Substitutions in a nanobody directed at a bacterial nucleotidyl transferase domain

An isoleucine in the last strand of the target offers a binder two things at once: a hydrophobic side chain to pack against and a backbone available for hydrogen bonding. The target is a bacterial polymerase nucleotidyl transferase domain-containing protein, possibly a single domain of it, and the binder is a 120-residue nanobody. All structures and binding changes described here are computational predictions rather than experimental observations.

Target sequence: MVKKTINKKVLNQILHFSNLLKEEGISYDKLILFGSFAKGTNHKYSDIDLCVVSKIFDKDYQGWFDRLWRIKSKEDIDINPMPFTPDDLTNKYYTLASEIRKTGIVIQ

Starting nanobody: QVQLVESGGGVVQPGRSLRLSCAASGFTGSIYRMGWYRQAPGKQRELVASILAKDGSTNYADSVKGRFTISRDNSKNTMYLQMNSLKPEDTAVYYCATNILTDEYLTQYWGQGTQVTVSS

Here is the predicted structure of the unmutated complex.
């Protein structure tokens, strides 16, 4: 298996975002880092791709997407939050879910 | 150097139980998170259960909730997976994974894996 290492500054940004979610009363099952930071292909302008897993995203997906992006934008956080339900994450026909299962790093 | 030693795998009949263990040693820094992943033939690796060192909070795959329990012995840097009511669908190689936090990095390490086979 490929060893995965991430900078502590990236971890700290994810933990900061997680605290904002808790302050907003947004419940989640887990946070999964994916994309360039999870694969080690990131550069200095790369955003942090973060999968937010929660059953609450089952209804009004676009509303939750918009709310997560407002939270990150309000605090100038360089995170691209992507809401997923647990079912989305196991969906074999969802290409992004497949990437997250293969290369993602569970943070929380 | 970092070592993760898994034990407790085996062959059992459906409905029976197994307990997996994973002992971590040889690291600098601190354990941030420990977890169990599994991979069945022809399938992708999936997270089964994990536990955060900070507060003991846990996460489980939906397919194992209510049947599997992850726990940790902080004094030994060892985690356990109690697997009850085993089904043929639980057949896989189970891997221990540990995230180790240093001053600059979070690094994920893997064990060698232990086979669990559930067959009638």
């Amino acid at each position: 298996m490929v060893k995965k290492t991430i900078n502590k500054k990236v971890l700290n940004q994810i933990l900061h975002f997680s605290n904002l979610l808790k302050e907003e009363g947004i419940s989640y099952d887990k946070l999964i880092l994916f994309g360039s930071f999870a694969k080690g292909t990131n550069h200095k302008y790369s955003d942090i791709d973060l999968c937010v897993v929660s059953k609450i995203f089952d209804k009004d997906y676009q509303g939750w997407f918009d709310r997560l992006w407002r939270i990150k934008s309000k605090e100038d956080i360089d995170i691209n939050p992507m809401p997923f339900t647990p079912d989305d994450l196991t969906n074999k026909y969802y290409t992004l879910a497949s990437e997250i299962r293969k290369t993602g790093i569970v943070i929380q | 150097q970092v070592q993760l030693v898994e034990s407790g795998g085996g062959v059992v009949q459906p409905g029976r139980s197994l307990r997996l263990s994973c002992a971590a040693s040889g690291f600098t820094g601190s354990i941030y998170r420990m977890g169990w992943y599994r991979q069945a033939p022809g399938k992708q690796r999936e997270l089964v259960a994990s536990i955060l060192a900070k507060d003991g909070s846990t996460n489980y795959a939906d397919s194992v909730k209510g049947r599997f329990t992850i726990s940790r012995d902080n004094s030994k840097n060892t985690m356990y997976l109690q697997m009850n009511s085993l089904k043929p669908e639980d057949t896989a190689v189970y891997y221990c994974a540990t995230n180790i936090l240093t001053d600059e990095y979070l690094t994920q390490y893997w064990g060698q894996g232990t086979q669990v086979t559930v067959s009638s």

Residues are numbered sequentially along each chain, not by an antibody scheme. In the starting design, which is the first lead, CDR1 meets that isoleucine, target Ile107. CDR3 runs along the target's N-terminal segment, pairing backbone to backbone with Lys4, Ile6 and Lys8.

The first variant, Y32F, removes the hydroxyl from a CDR1 tyrosine that rests against target Ile107 and hydrogen bonds to its backbone. Predicted binding is much weaker. The model finds no reliable placement for the nanobody, which suggests that the hydroxyl's bond helps hold it in position.

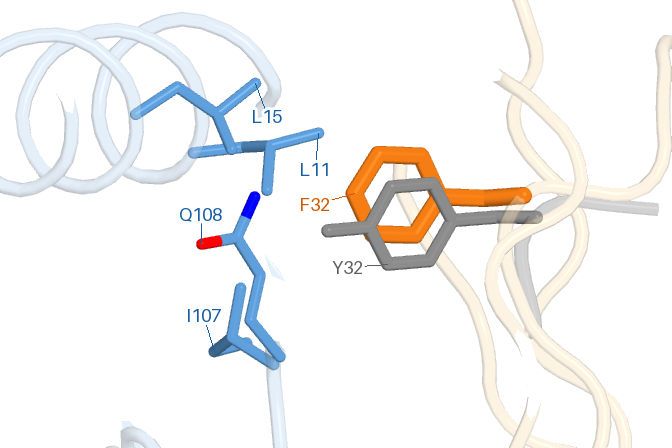
Y32F is shown near target Leu11, Leu15, Ile107 and Gln108, with the old side chain gray, the new one orange and target residues blue. In every panel, a dashed line is a polar contact in that particular model; the description keeps to bonds found in a majority of the models.

N59H+N99H replaces two asparagines: Asn59 in CDR2 bonds to the backbone of target Asp29, and Asn99 in CDR3 grazes target Ile105. The pair weakens predicted binding, and the bound arrangement becomes uncertain. A bulkier histidine ring may fit poorly at either site, but the two effects cannot be separated.

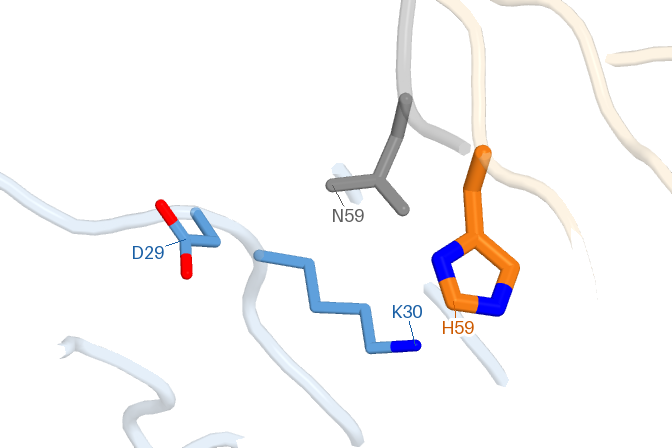
N59H is shown beside target Asp29 and Lys30.

Y32W puts a larger ring system in place of the tyrosine that contacts target Ile107. Predicted binding is stronger, and this variant becomes the current lead. Trp32 keeps the backbone bond to Ile107 and packs against Leu11 and Leu15 of a target helix, probably because indole combines an NH donor with a broad hydrophobic face. Elsewhere, binder Asn99 gains a bond to the backbone of target Val106, and binder Tyr105 reaches target Asn7.

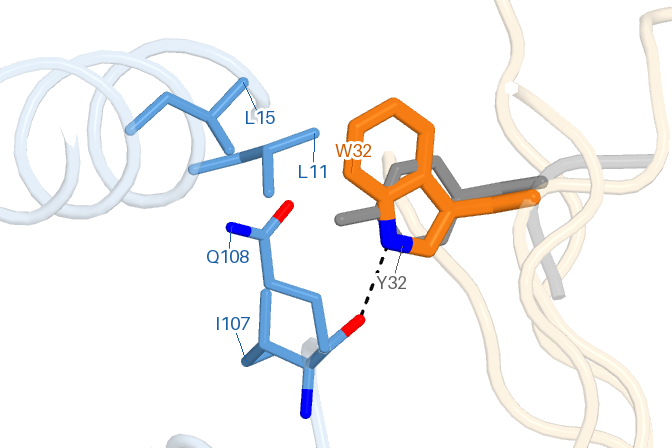
Y32W is shown among target Leu11, Leu15, Ile107 and Gln108.

S30T adds a methyl group to a CDR1 serine with no steady target contact. Predicted binding is essentially unchanged, so the substitution is not kept. Thr30 is equally unengaged, and although binder Lys65 is no longer near the like charge of target Lys55, no benefit is evident.

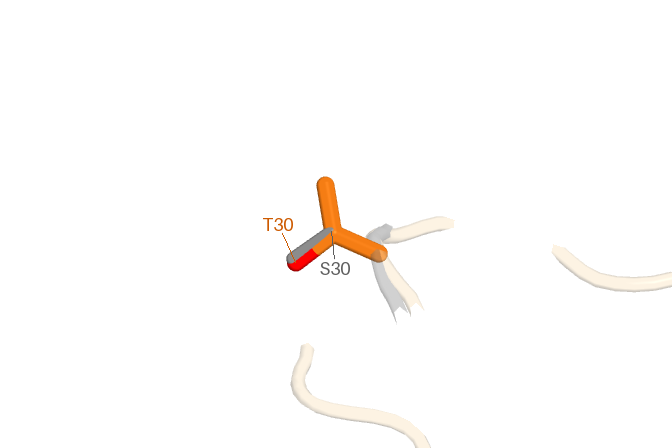
S30T is shown with no target residue near enough to draw.

K54S+G56S alters CDR2, where Lys54 lies near target Lys22 and Gly56 makes no lasting contact. The result is about the same predicted binding, and the current lead stands. Neither serine engages the target, and any repulsion relieved between the lysines appears to count for little in this combination.

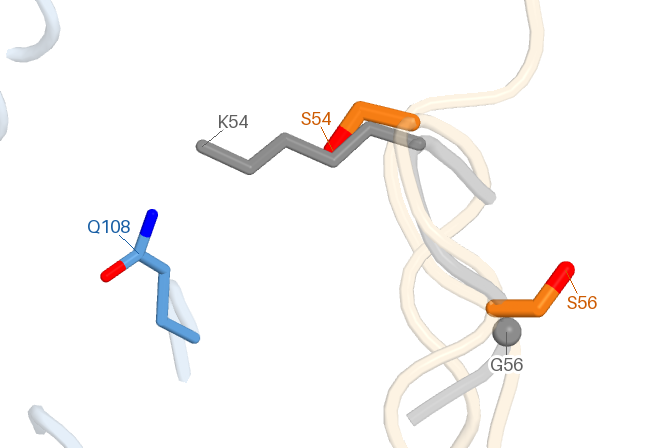
K54S+G56S is shown with target Gln108.

In CDR3, E104R+Y105L replaces a glutamate whose backbone pairs with target Lys8 and a tyrosine that lies against target Thr5 and Asn7. Predicted binding weakens sharply, with no dependable pose. Adding positive charge beside a lysine-rich segment and removing an aromatic surface could both contribute.

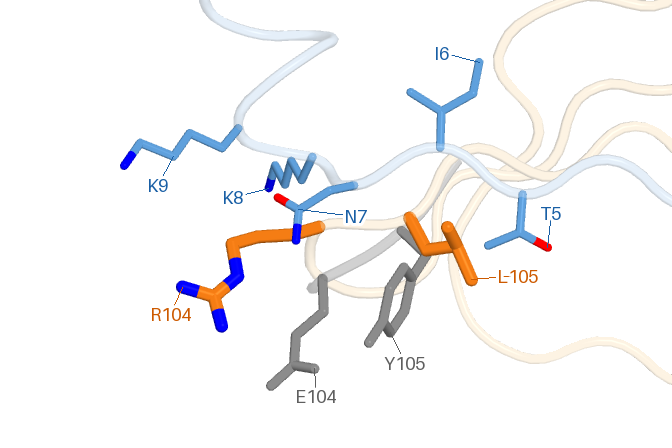
E104R+Y105L is laid onto the earlier design's pose beside target Thr5, Ile6, Asn7, Lys8 and Lys9.

E104W+L106S changes the same glutamate along with Leu106, which meets target Ile6 through both backbone pairing and side-chain packing. Predicted binding is far weaker, and the complex cannot be modelled with confidence. Serine plausibly strips hydrophobic support from the paired strands, although the bulky tryptophan may also interfere.

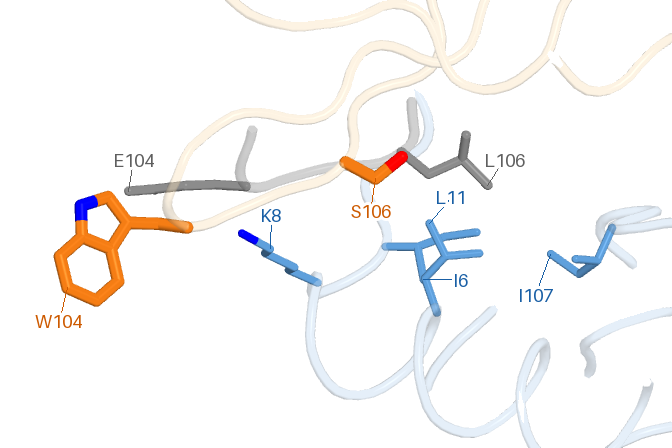
E104W+L106S is shown with target Ile6, Lys8, Leu11 and Ile107.

R33D+E104Q reverses the charge of a CDR1 arginine resting on target Val106 and neutralizes the glutamate paired with target Lys8. Much weaker predicted binding follows. Asp33 only brushes Val106, while Gln104 retains the backbone bond. The cost may lie in lost packing at binder position 33, lost attraction between Glu104 and the target's lysines, or both.

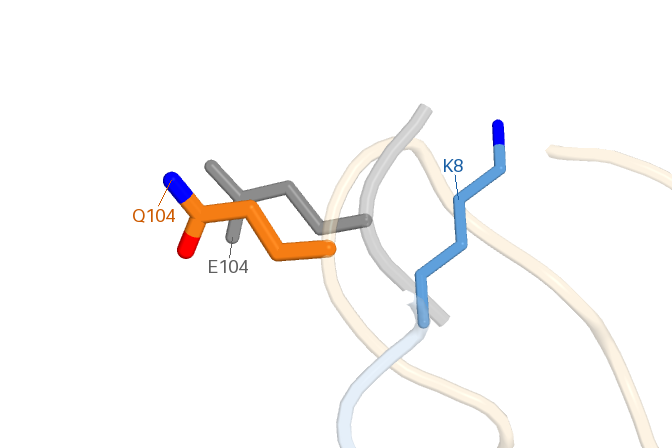
E104Q is shown next to target Lys8.

G56S+N99L changes the noncontacting CDR2 glycine and the CDR3 asparagine bonded to the backbone of target Val106. The variant has stronger predicted binding, and both substitutions are carried forward. Leu99 trades that bond for packing against target Ile105 and Ile107, while Ser56 makes no steady contact. A hydrophobic match with the two isoleucines is the likely explanation, though N99L is not tested alone.

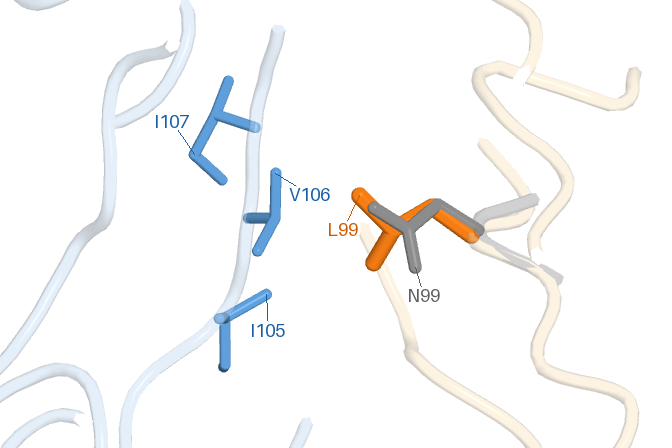
N99L is shown against target Ile105, Val106 and Ile107.

R33L+K54S removes two positive charges. In the current lead, Arg33 touches target Val106 and bonds to its backbone, and Lys54 remains near target Lys22. Predicted binding strengthens, making this variant the current lead. Leu33 settles against target Gln108, and Ser54 has no regular partner. The new packing and the lower positive charge facing a lysine-rich surface may each help.

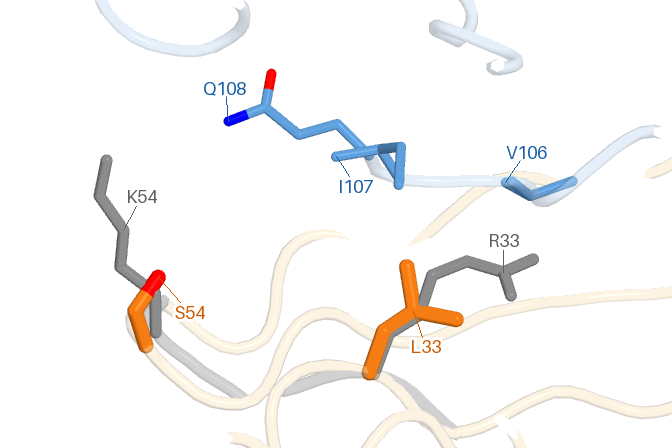
R33L+K54S is shown with target Val106, Ile107 and Gln108.

W32Y+L52R replaces the tryptophan contacting target Leu11, Leu15 and Ile107, together with a CDR2 leucine that skims target Ile107 and Gln108. Predicted binding is weaker. Tyr32 keeps the backbone bond and packs against Leu11 and Ile107 but misses Leu15. Arg52 bonds to Gln108 while bringing its charge near target Lys22. Reduced helix coverage or repulsion could outweigh the added bond.

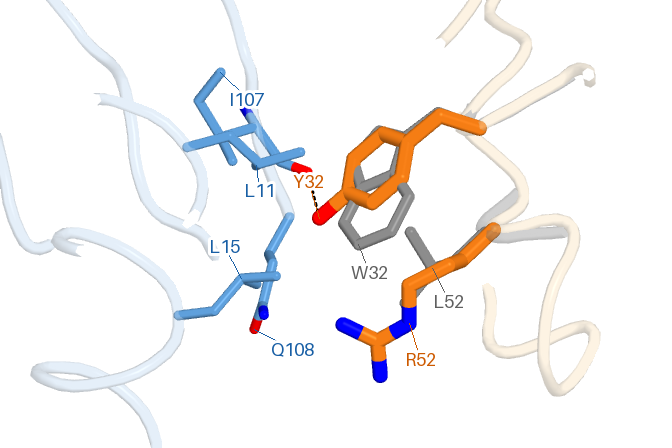
W32Y+L52R is shown among target Leu11, Leu15, Ile107 and Gln108.

W32Y+Y105E combines the same reversion with a glutamate in place of the CDR3 tyrosine lying on target Thr5. This pair also gives weaker predicted binding. Glu105 still touches Thr5, but Tyr32 again misses target Leu15, and binder Asn59 loses a bond it makes to target Lys30 in the current lead. The recurring loss of Leu15 is a plausible contributor.

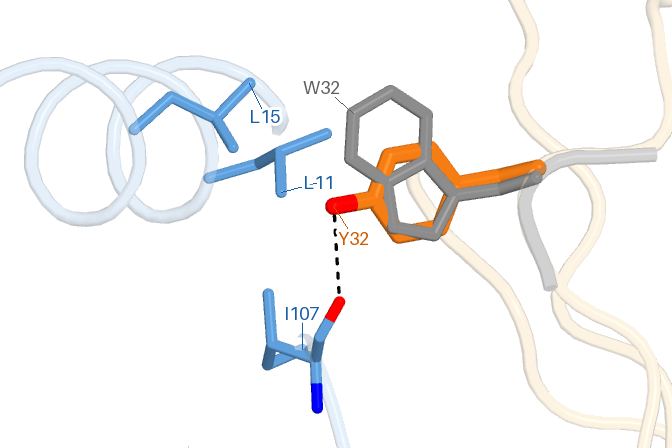
W32Y is shown with target Leu11, Leu15 and Ile107.

L101F+Y109F introduces two phenylalanines into CDR3, where Leu101 contacts target Lys8 and Leu11, and Tyr109 contacts target Lys3. Predicted binding is much weaker. Both new residues keep those partners, and binder Tyr105 even picks up target Asn7, so the contacts do not explain the loss.

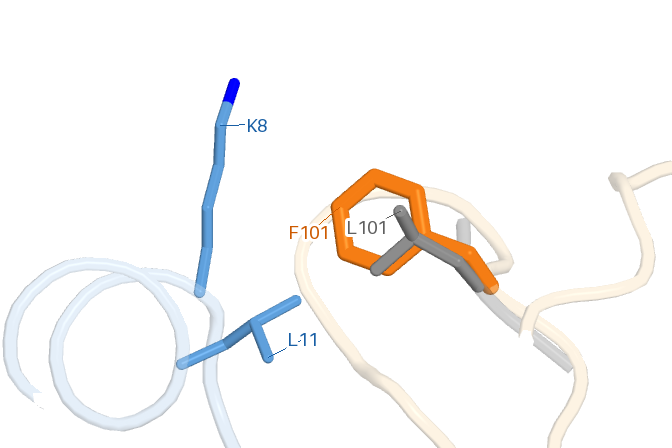
L101F is shown beside target Lys8 and Leu11.

Y105L alone exchanges the ring lying on target Thr5 for a branched aliphatic group. The substitution weakens predicted binding. Leu105 still meets Thr5, leaving no obvious cause, though a flat ring may cover this strand better.

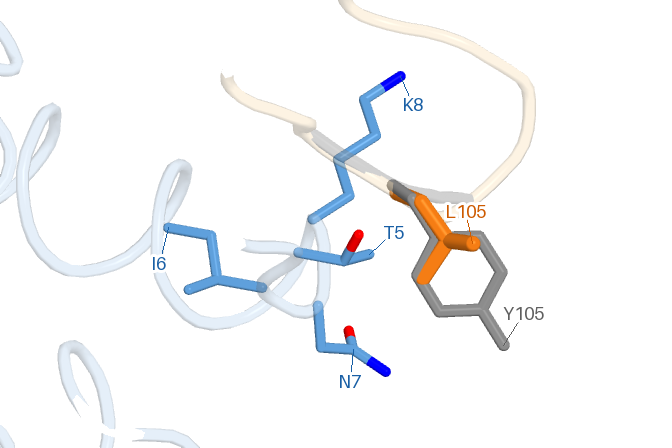
Y105L is shown along target Thr5, Ile6, Asn7 and Lys8.

W32F replaces the indole that covers target Leu11 and Leu15 and bonds to the backbone of target Ile107. Predicted binding becomes far weaker. Phe32 packs against all three residues but cannot form the hydrogen bond. Together with Y32F, this suggests that hydrophobic contact at this position needs an accompanying donor.

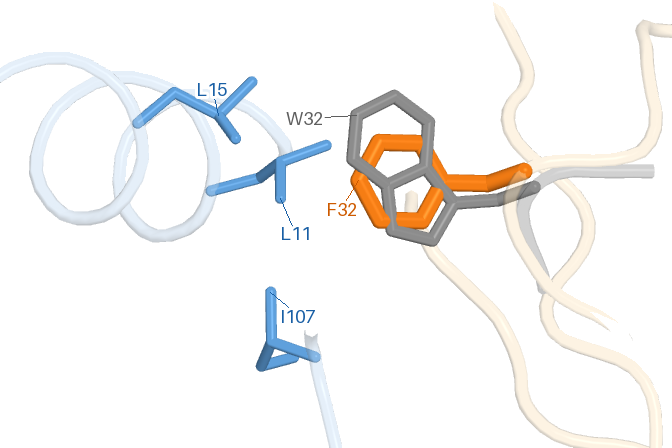
W32F is shown among target Leu11, Leu15 and Ile107.

L99F enlarges the CDR3 leucine seated on target Ile105 and Ile107. The variant shows much weaker predicted binding and no trustworthy pose. Since both side chains are hydrophobic, the rigid ring is probably too large or poorly shaped for the space.

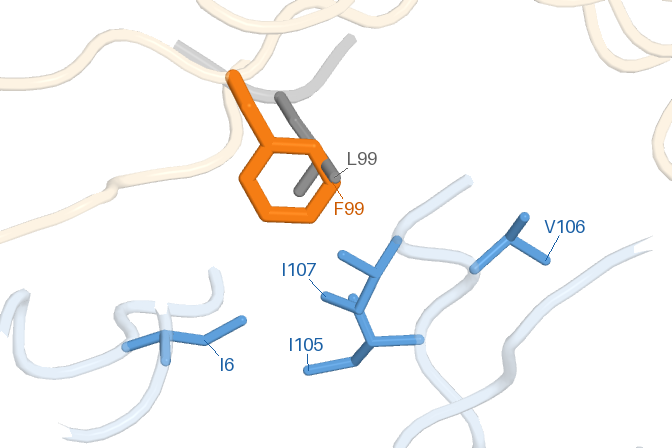
L99F is shown with target Ile6, Ile105, Val106 and Ile107.

W32M+L52V replaces the tryptophan bridging the target's helix and last strand, and shortens the leucine lightly touching target Ile107 and Gln108. Predicted binding is far weaker, and the nanobody's placement is uncertain. Methionine has neither a ring nor a donor, which fits the other results at position 32, but Val52 may share the blame.

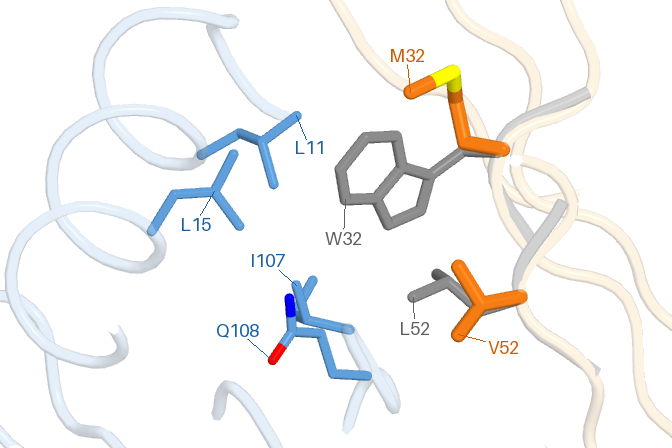
W32M+L52V is laid onto the earlier design's pose near target Leu11, Leu15, Ile107 and Gln108.

L33R+Y105E restores arginine where leucine contacts target Gln108 and replaces the tyrosine on target Thr5. Together they greatly weaken predicted binding. Arg33 returns to target Val106, and Glu105 stays on Thr5. The restored positive charge, the lost Gln108 contact and the missing ring are all possible causes.

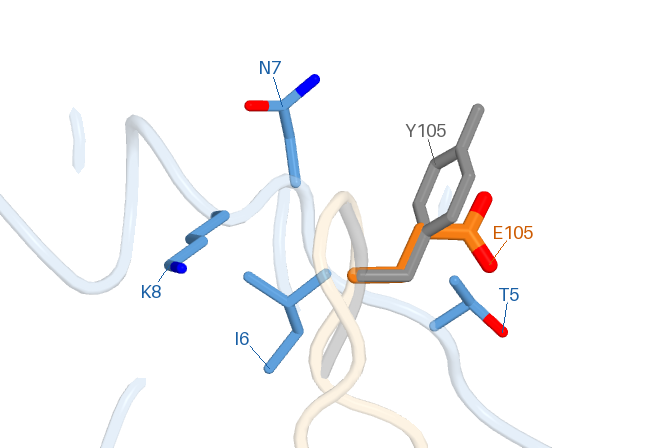
Y105E is shown along target Thr5, Ile6, Asn7 and Lys8.

N59I+L101Y changes the asparagine that bonds to target Lys30 and the Asp29 backbone, along with the leucine against target Lys8 and Leu11. Predicted binding is much weaker, with no well-defined complex. An isoleucine side chain cannot make those bonds, and tyrosine may crowd the target helix, but neither effect is isolated.

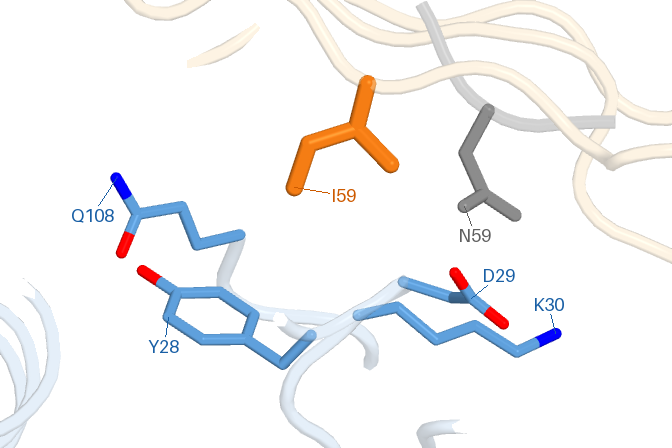
N59I is shown near target Tyr28, Asp29, Lys30 and Gln108.

The best design overall carries Y32W+R33L+K54S+G56S+N99L. Its predicted binding is much stronger than that of the starting nanobody, and its interface is modelled with confidence.

Final nanobody: QVQLVESGGGVVQPGRSLRLSCAASGFTGSIWLMGWYRQAPGKQRELVASILASDSSTNYADSVKGRFTISRDNSKNTMYLQMNSLKPEDTAVYYCATLILTDEYLTQYWGQGTQVTVSS

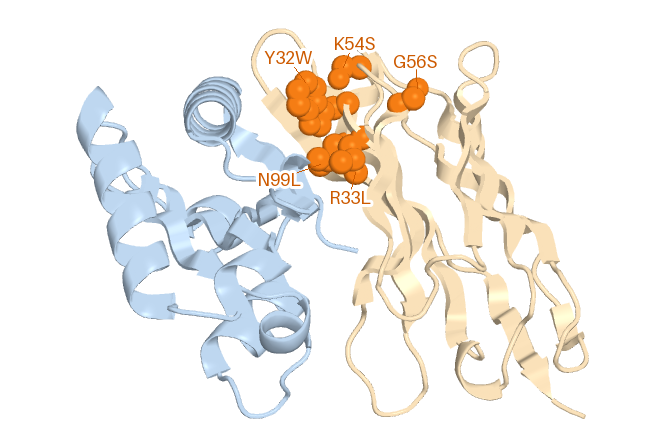
The whole final complex is shown with the target pale blue, the binder pale orange and the side chains that differ from the start as orange spheres.

Against this target, the predictions favor a binder that covers the hydrophobic surface of target Leu11, Leu15, Ile105 and Ile107 while hydrogen bonding to the neighboring strands. The clearest preference is at binder position 32, for an aromatic side chain with a donor: tryptophan does best, tyrosine less well and phenylalanine poorly. Binder position 99 favors a medium-sized aliphatic residue, leucine, over phenylalanine. Leucine at 33 and a hydrogen-bonding asparagine at 59 are also favored, on the evidence of paired substitutions only.

In CDR3, the predictions favor preserving the backbone pairing of binder Glu104, Leu106 and Gln108 with target Lys8, Ile6 and Lys4, supported by packing from binder Leu101, Tyr105 and Tyr109. Of these side chains, only Tyr105 is tested alone, and every variant that replaces Glu104 has much weaker predicted binding but carries a second change. The small substitutions tried at binder positions 30, 54 and 56 appear to be tolerated. The changes to avoid are losing the donor at 32, placing a ring at 99 and removing the ring at 105, and, more tentatively, placing a ring at 101 or adding positive charge near the target's lysines.